The binder covers an aromatic patch on the β-sheet of cold shock-like protein CspB, where a tryptophan, several phenylalanines and a histidine lie among acidic residues and lysine-bearing loops. It is an 80-residue minibinder that meets this surface with helix 1, helix 4 and a loop. All structures and binding outcomes here come from a structure prediction model, not from measurement.

Target sequence: MPHKFYPSLSSRLWRQLKIIEGSISMSNKMTGLVKWFDAGKGFGFITPADGSKDVFVHFSAIQSNDFKTLDEGQNVEFSIENGAKGPAAVNVIAL

Starting binder: SHKREELYRAFLNVFDNIGIGERDSERLAEEAYRVYEREGEEGLLRYIERQLRDPEGFKDSQIEHLLEYFRYIVREVMAQ

Modelled complex:
Amino acid sequence: MPHKFYPSLSSRLWRQLKIIEGSISMSNKMTGLVKWFDAGKGFGFITPADGSKDVFVHFSAIQSNDFKTLDEGQNVEFSIENGAKGPAAVNVIAL
Amino acid sequence: SHKREELYRAFLNVFDNIGIGERDSERLAEEAYRVYEREGEEGLLRYIERQLRDPEGFKDSQIEHLLEYFRYIVREVMAQ
């Protein structure tokens, strides 16, 4: 029975990993256009203005007290959170 | 060991964010990682495509975009 990896980590280890991820996130402000955003699923992709790869965006990253959607082709300002979670847009503001 | 934890957490985060597996995101991330270990990137992408195809509402273009996103994640984590 091959048990090389057990992703079932203790809650303490998971808590420690989440703290580390939150502490080392660094980003610069960028602009781009919403490539597509599915309001029903709550996610989409942004095409950065500098021509770099499209970036994943979750609705929770949109700066609003209410749940908001983005429109295809809408201008946005955002930062990219790079780290163990993979690249995703954060602090997304519709312009 | 560092890369294994990072890859697993990245899979888990994306599965949570797109709502795959309901409360079973940990199981899906574990399975995805094991498929990657056994079959590499190509096997992983085939596995993820099957999981996406079952949930209603994913368009072919959305599936293609998500598969490219998973490929990017794997390559970025493993290149560190």
């Amino acid at each position: 029975m091959p048990h090389k990896f057990y992703p079932s980590l203790s809650s303490r280890l998971w808590r420690q990993l989440k703290i580390i991820e939150g502490s080392i996130s660094m980003s610069n402000k960028m602009t781009g256009l919403v490539k597509w955003f599915d309001a029903g699923k709550g996610f989409g992709f942004i095409t950065p203005a500098d021509g770099s790869k499209d970036v994943f965006v979750h609705f929770s990253a949109i700066q609003s007290n209410d749940f908001k959607t983005l429109d295809e082709g809408q201008n946005v300002e955002f930062s990219i959170e790079n780290g163990a979670k993979g690249p995703a847009a954060v602090n997304v503001i519709a312009l | 060991s560092h890369k294994r934890e990072e890859l697993y957490r990245a899979f888990l985060n994306v599965f949570d964010n797109i709502g795959i597996g309901e409360r079973d995101s940990e199981r899906l991330a574990e399975e995805a990682y094991r498929v990657y270990e056994r079959e590499g990137e190509e096997g992983l992408l085939r596995y993820i495509e099957r999981q996406l195809r079952d949930p209603e509402g994913f368009k072919d273009s959305q599936i293609e975009h998500l598969l490219e996103y998973f490929r990017y994640i794997v390559r970025e984590v493993m290149a560190q």

Each mutant is made from the parent, the best design so far, and is ranked against it.

What does Gln62Tyr do in helix 4?

Prediction: The mutant ranks far lower. In the parent, Gln62 rests against target Trp36 and hydrogen-bonds to target Asp38. With tyrosine, no reliable complex emerges, perhaps because the ring is too bulky for this site.

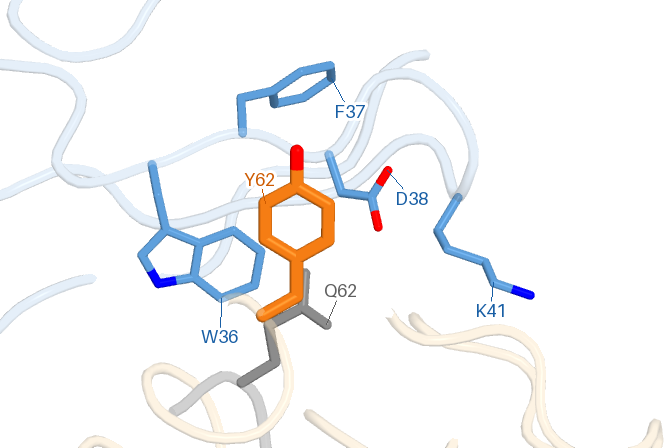
Gln62Tyr is shown with the old side chain in gray, the new one in orange, and target Trp36, Phe37, Asp38 and Lys41 in blue. The close-ups each come from a single predicted structure, whose polar contacts are dashed; the text goes by what most predictions agree on, which may be fewer bonds.

How does Asp16Leu fare in helix 1?

Prediction: It ranks higher and becomes the parent. Neither side chain keeps a steady hold on the target, so contacts do not explain the gain. Leucine suits a helix better than aspartate, which may help.

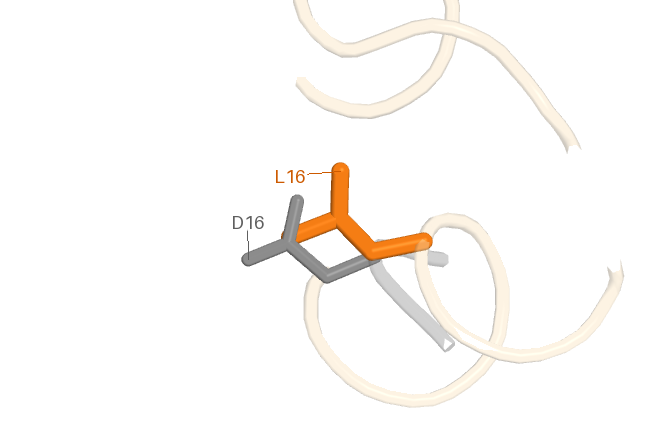
Asp16Leu is shown with no target residue close enough to draw.

What about Asn13Gln/Asn17Gln, which lengthens two amides in helix 1?

Prediction: The ranking is about the same, and the parent stays. Like the asparagines before them, Gln13 lies against target Lys85 and Gln17 against target Phe56 and His58. The extra reach brings no new partners.

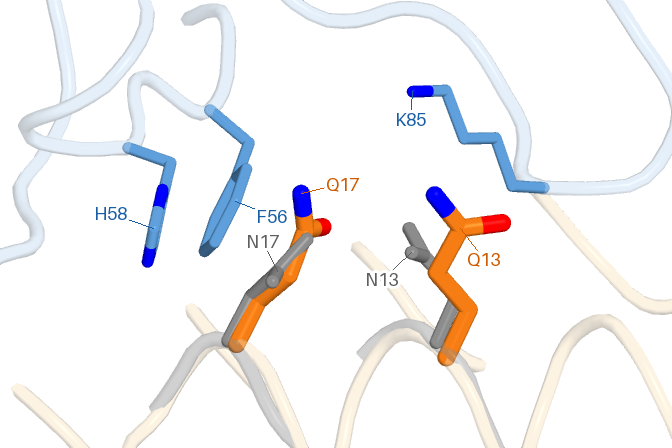
Asn13Gln/Asn17Gln appears beside target Phe56, His58 and Lys85.

Does Asn17Met change the ranking?

Prediction: Predicted affinity is essentially unchanged, and the substitution is not kept. Methionine touches target Phe56 and His58 just as asparagine does, suggesting that this spot accepts either a neutral amide or a flexible hydrophobic chain.

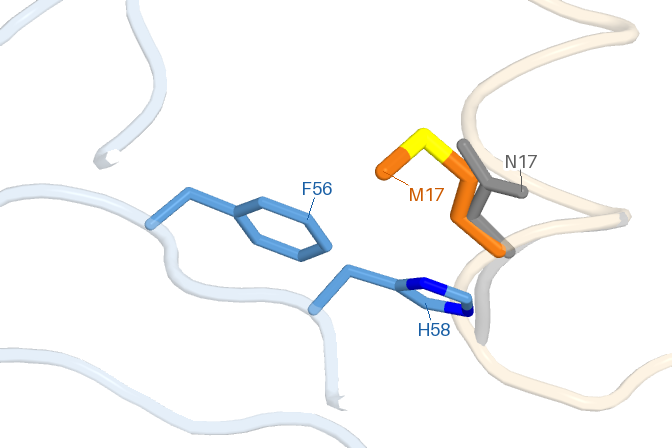
Asn17Met is shown near target Phe56 and His58, with the old binder laid onto the new pose.

What happens with Phe58Val/Ile73Val, in the loop and helix 4?

Prediction: The pair is strongly disfavored by the calculation. The parent's Phe58 nestles against target Lys41 and Phe43, while its Ile73 only grazes target Gly86. The mutant cannot be placed with confidence. Losing the ring is a plausible cause, but this pair does not separate the two substitutions.

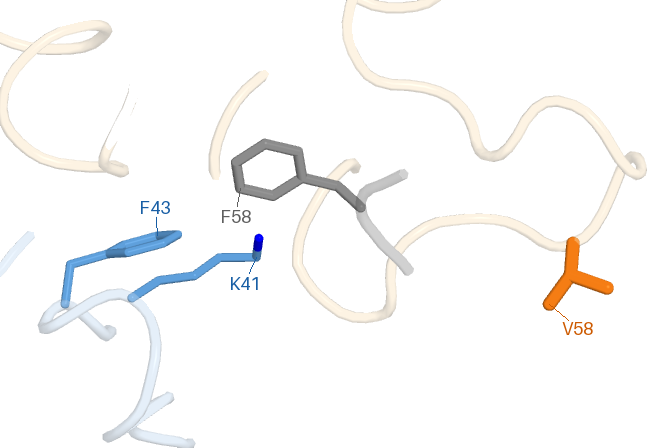
Phe58Val is overlaid on the parent's pose, next to target Lys41 and Phe43.

How does Phe58Thr do on its own?

Prediction: It ranks far lower, with no dependable binding geometry. A change at binder position 58 is therefore enough to upset the model. Small, polar threonine probably cannot replace the broad surface that phenylalanine offers target Phe43 and the hydrocarbon stem of target Lys41.

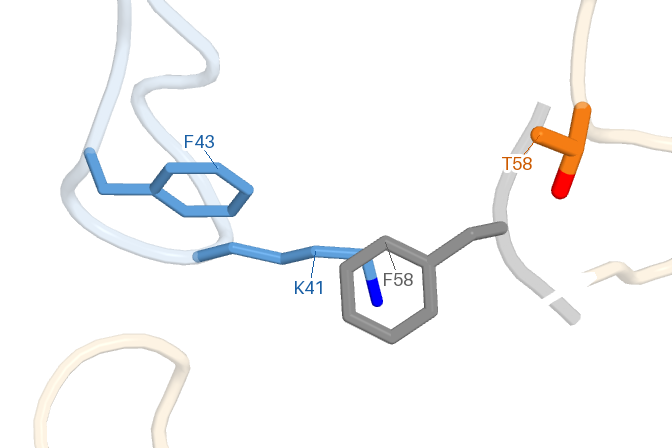
Phe58Thr is superimposed on the parent's pose, with target Lys41 and Phe43.

What comes of Asn17Met/Ser61Arg, in helices 1 and 4?

Prediction: Predicted affinity increases, and both substitutions carry forward. Binder position 17 still lies against target Phe56 and His58. Where Ser61 has no lasting contact, Arg61 reaches target Trp36 and forms a salt bridge with target Glu72, apparently outweighing the like charge of nearby target Lys35. Binder Tyr72 also picks up contact with target Lys53. Since Asn17Met alone makes little difference to the same parent, arginine is the likely source of the gain.

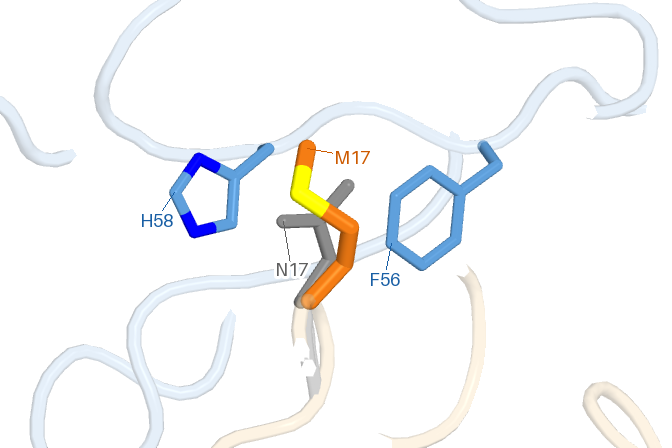
Asn17Met is drawn with target Phe56 and His58.

Where does Leu66Phe, in helix 4, rank?

Prediction: Far lower than the parent. Binder Leu66 sits on target Phe43 and Phe45. Phenylalanine keeps these partners and adds target Trp36 and Phe56, while binder Asn13 gains a hydrogen bond to the backbone of target Lys85. The added contacts do not explain the drop; a rigid ring may simply fit this aromatic cluster less comfortably than leucine.

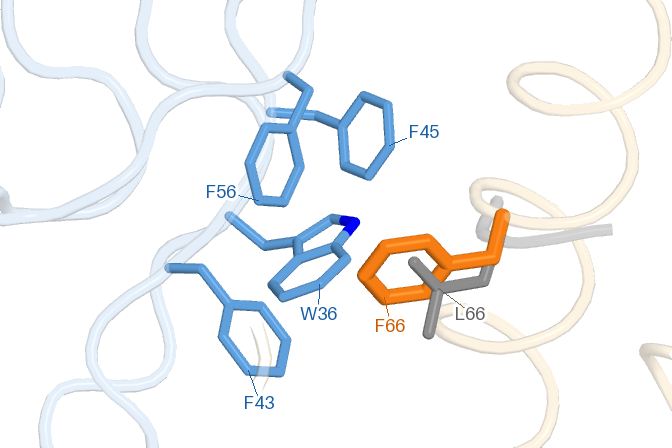
Leu66Phe is shown among target Trp36, Phe43, Phe45 and Phe56.

What is the effect of Tyr72Gln, farther along helix 4?

Prediction: It is favored by the calculation and joins the parent. Tyrosine leans on target Lys53 and Pro87, whereas glutamine retains only the proline contact. The reason for the gain is unclear, though a smaller polar side chain may suit the rim of the interface.

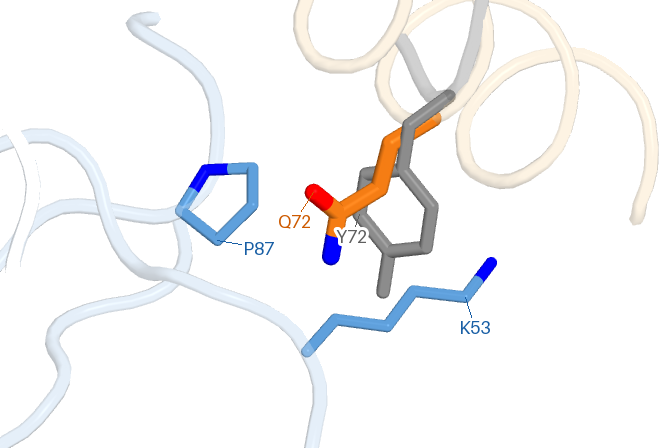
Tyr72Gln appears alongside target Lys53 and Pro87.

How does the model respond to Asn13Tyr in helix 1?

Prediction: Predicted affinity decreases sharply. Binder Asn13 touches target Lys85, and the tyrosine mutant finds no convincing placement. Glutamine is tolerated here in the earlier double mutant, so the trouble may be the bulk of the ring.

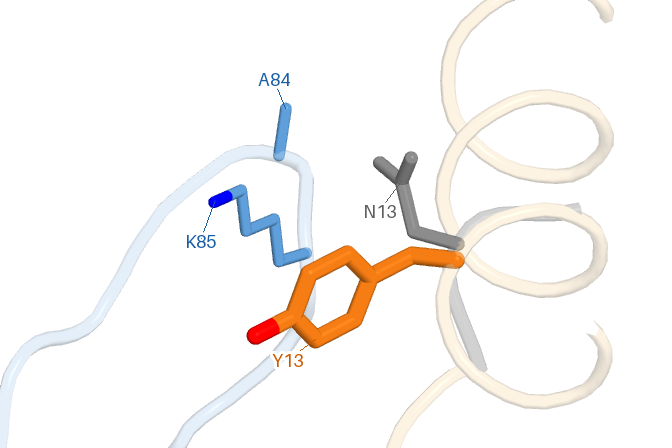
Asn13Tyr is laid onto the parent's pose, near target Ala84 and Lys85.

What does His65Trp/Ile73Asn do in helix 4?

Prediction: This mutant ranks much lower. The parent's His65 lies against target Trp36, Phe45 and Asp54, hydrogen-bonding to the tryptophan and the aspartate. Trp65 adds contact with target Lys35 but loses the bond to target Trp36. Binder position 73 trades contact with target Gly86 for a hydrogen bond to target Lys53. The binder also shifts, pulling its Met17 off target His58 and its Ile18 off target Phe56. That disturbance of helix 1 may be the cost, though neither substitution can be singled out.

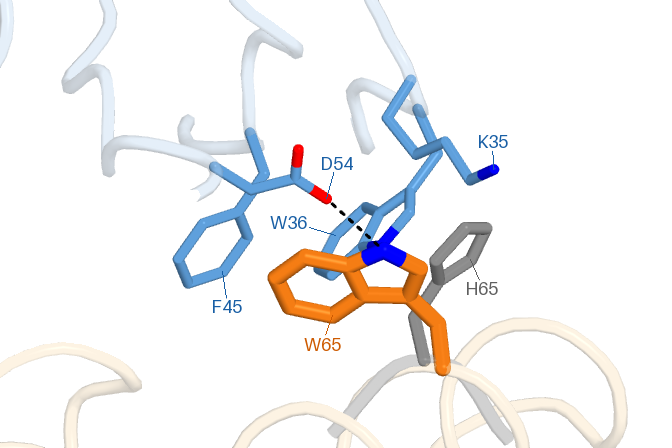
His65Trp is shown with target Lys35, Trp36, Phe45 and Asp54, with the old binder laid onto the new pose.

How does Ala10Val compare, in helix 1?

Prediction: It ranks about level with the parent and is not retained. Alanine just brushes target Ala84, while valine settles against target Ala84 and Lys85. A little more contact with this target loop seems to count for little.

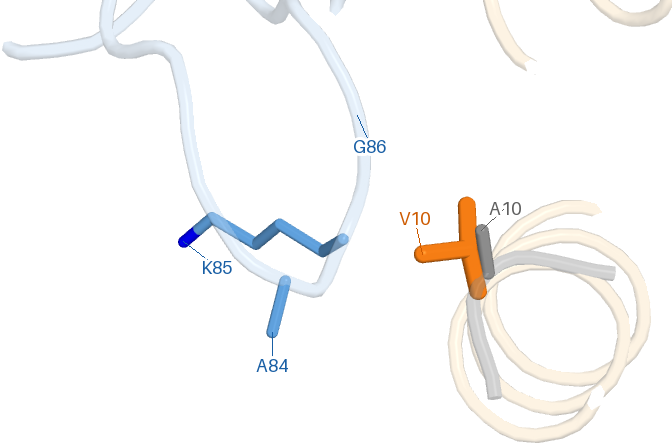
Ala10Val is drawn beside target Ala84, Lys85 and Gly86.

What about Phe58Gln in the binder's loop?

Prediction: The calculation strongly disfavors it. No trustworthy complex is found once the ring facing target Lys41 and Phe43 is gone. Glutamine is longer than threonine yet also falls far short, suggesting that reach cannot substitute for a flat hydrophobic face.

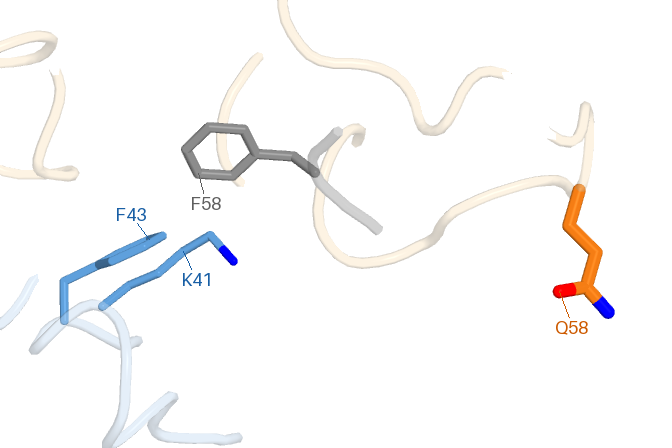
Phe58Gln is overlaid on the parent's pose, beside target Lys41 and Phe43.

What follows from Met17Asn/Gln62Glu, in helices 1 and 4?

Prediction: The mutant ranks higher and becomes the parent. The restored Asn17 stays against target Phe56 and His58, adds target Lys85, and hydrogen-bonds to that lysine's backbone, while Met17's backbone bond to target His58 is lost. Glu62 remains on target Trp36 but gives up the hydrogen bond to target Asp38, now a close neighbor of like charge.

The whole binder moves as well. Its Leu16 meets target Lys85, its Arg61 bonds to the backbone of target Lys35, its Tyr69 leaves target Pro87 for Lys53, and its Leu66 loses target Phe43. The new arrangement may offset the repulsion, but the credit cannot be assigned to either substitution alone.

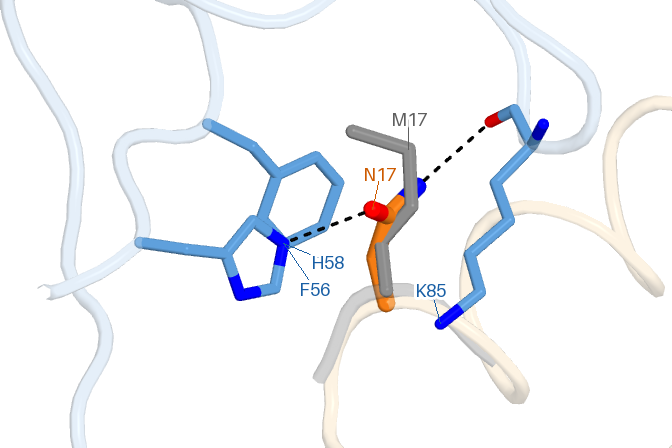
Met17Asn is shown with target Phe56, His58 and Lys85, with the old binder laid onto the new pose.

How does Glu62Trp fare?

Prediction: Predicted affinity decreases steeply. Tryptophan keeps contact with target Trp36 and exchanges target Asp38 for Lys41 and Phe43. Meanwhile, binder Phe58 loses target Lys41, and binder Arg61 loses its links to target Glu72 and the Lys35 backbone. A large ring here appears to crowd its neighbors, which would also fit the tyrosine result.

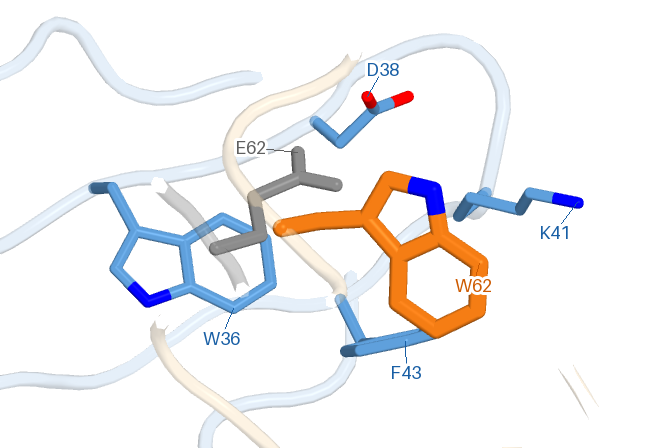
Glu62Trp appears among target Trp36, Asp38, Lys41 and Phe43.

What happens with Phe58Lys/His65Met, in the loop and helix 4?

Prediction: The pair ranks far lower and yields no reliable complex. Lysine would put a positive charge where the parent's ring meets target Lys41, and methionine cannot reproduce histidine's hydrogen bonds to target Trp36 and Asp54. Either or both could be responsible.

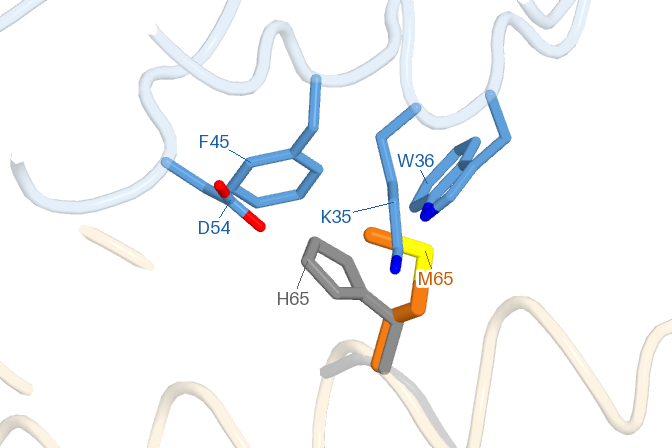
His65Met is superimposed on the parent's pose, with target Lys35, Trp36, Phe45 and Asp54.

Where does Leu16Lys/Asn17Asp, in helix 1, land?

Prediction: It is heavily disfavored by the calculation. In the parent, both positions touch target Lys85, and Asn17 also lies against target Phe56 and His58. The mutant's placement is uncertain. Lysine might repel target Lys85, and aspartate lacks the amide that can donate a hydrogen bond to that residue's backbone, but their effects are not separated.

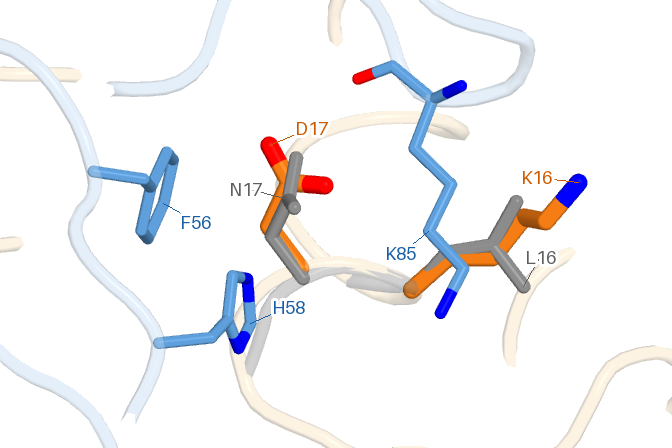
Leu16Lys/Asn17Asp is laid onto the parent's pose, near target Phe56, His58 and Lys85.

The best design overall is Asp16Leu/Ser61Arg/Gln62Glu/Tyr72Gln, with binder position 17 back at asparagine. It ranks far higher than the start, and its interface is predicted with confidence.

Final binder: SHKREELYRAFLNVFLNIGIGERDSERLAEEAYRVYEREGEEGLLRYIERQLRDPEGFKDREIEHLLEYFRQIVREVMAQ

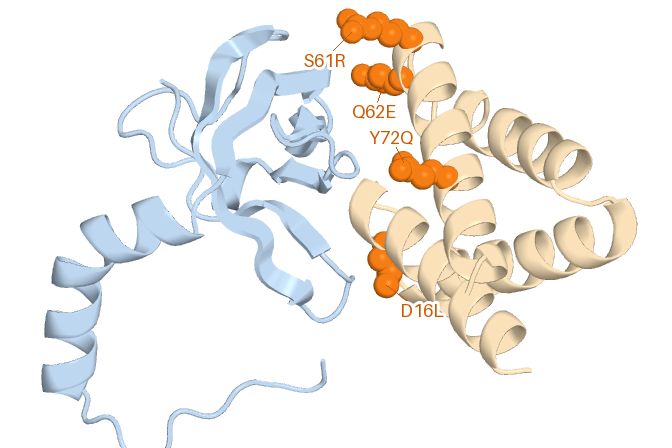
The final complex is shown with the target in pale blue, the binder in pale orange, and side chains that differ from the start as orange spheres.

The predictions favor a binder that covers CspB's aromatic patch with closely fitted side chains. In the binder's loop, that means Phe58 against target Lys41 and Phe43. In helix 4, it means hydrogen-bonding His65, leucine rather than phenylalanine at 66, and a long, positive Arg61 that reaches target Glu72. Binder Ile18 and Tyr69 also cover target phenylalanines, and binder Glu76 pairs with target Lys53, though none of these is varied here.

Around that center, the calculation favors leucine over aspartate at binder position 16 and glutamine over tyrosine at 72. It accepts an amide at 13, an uncharged side chain at 17, and glutamate or glutamine at 62. It disfavors large rings at 13, 62 and 66, as well as every mutant that gives up Phe58. Replacing His65 or introducing Leu16Lys/Asn17Asp also looks costly, although that evidence comes only from paired substitutions.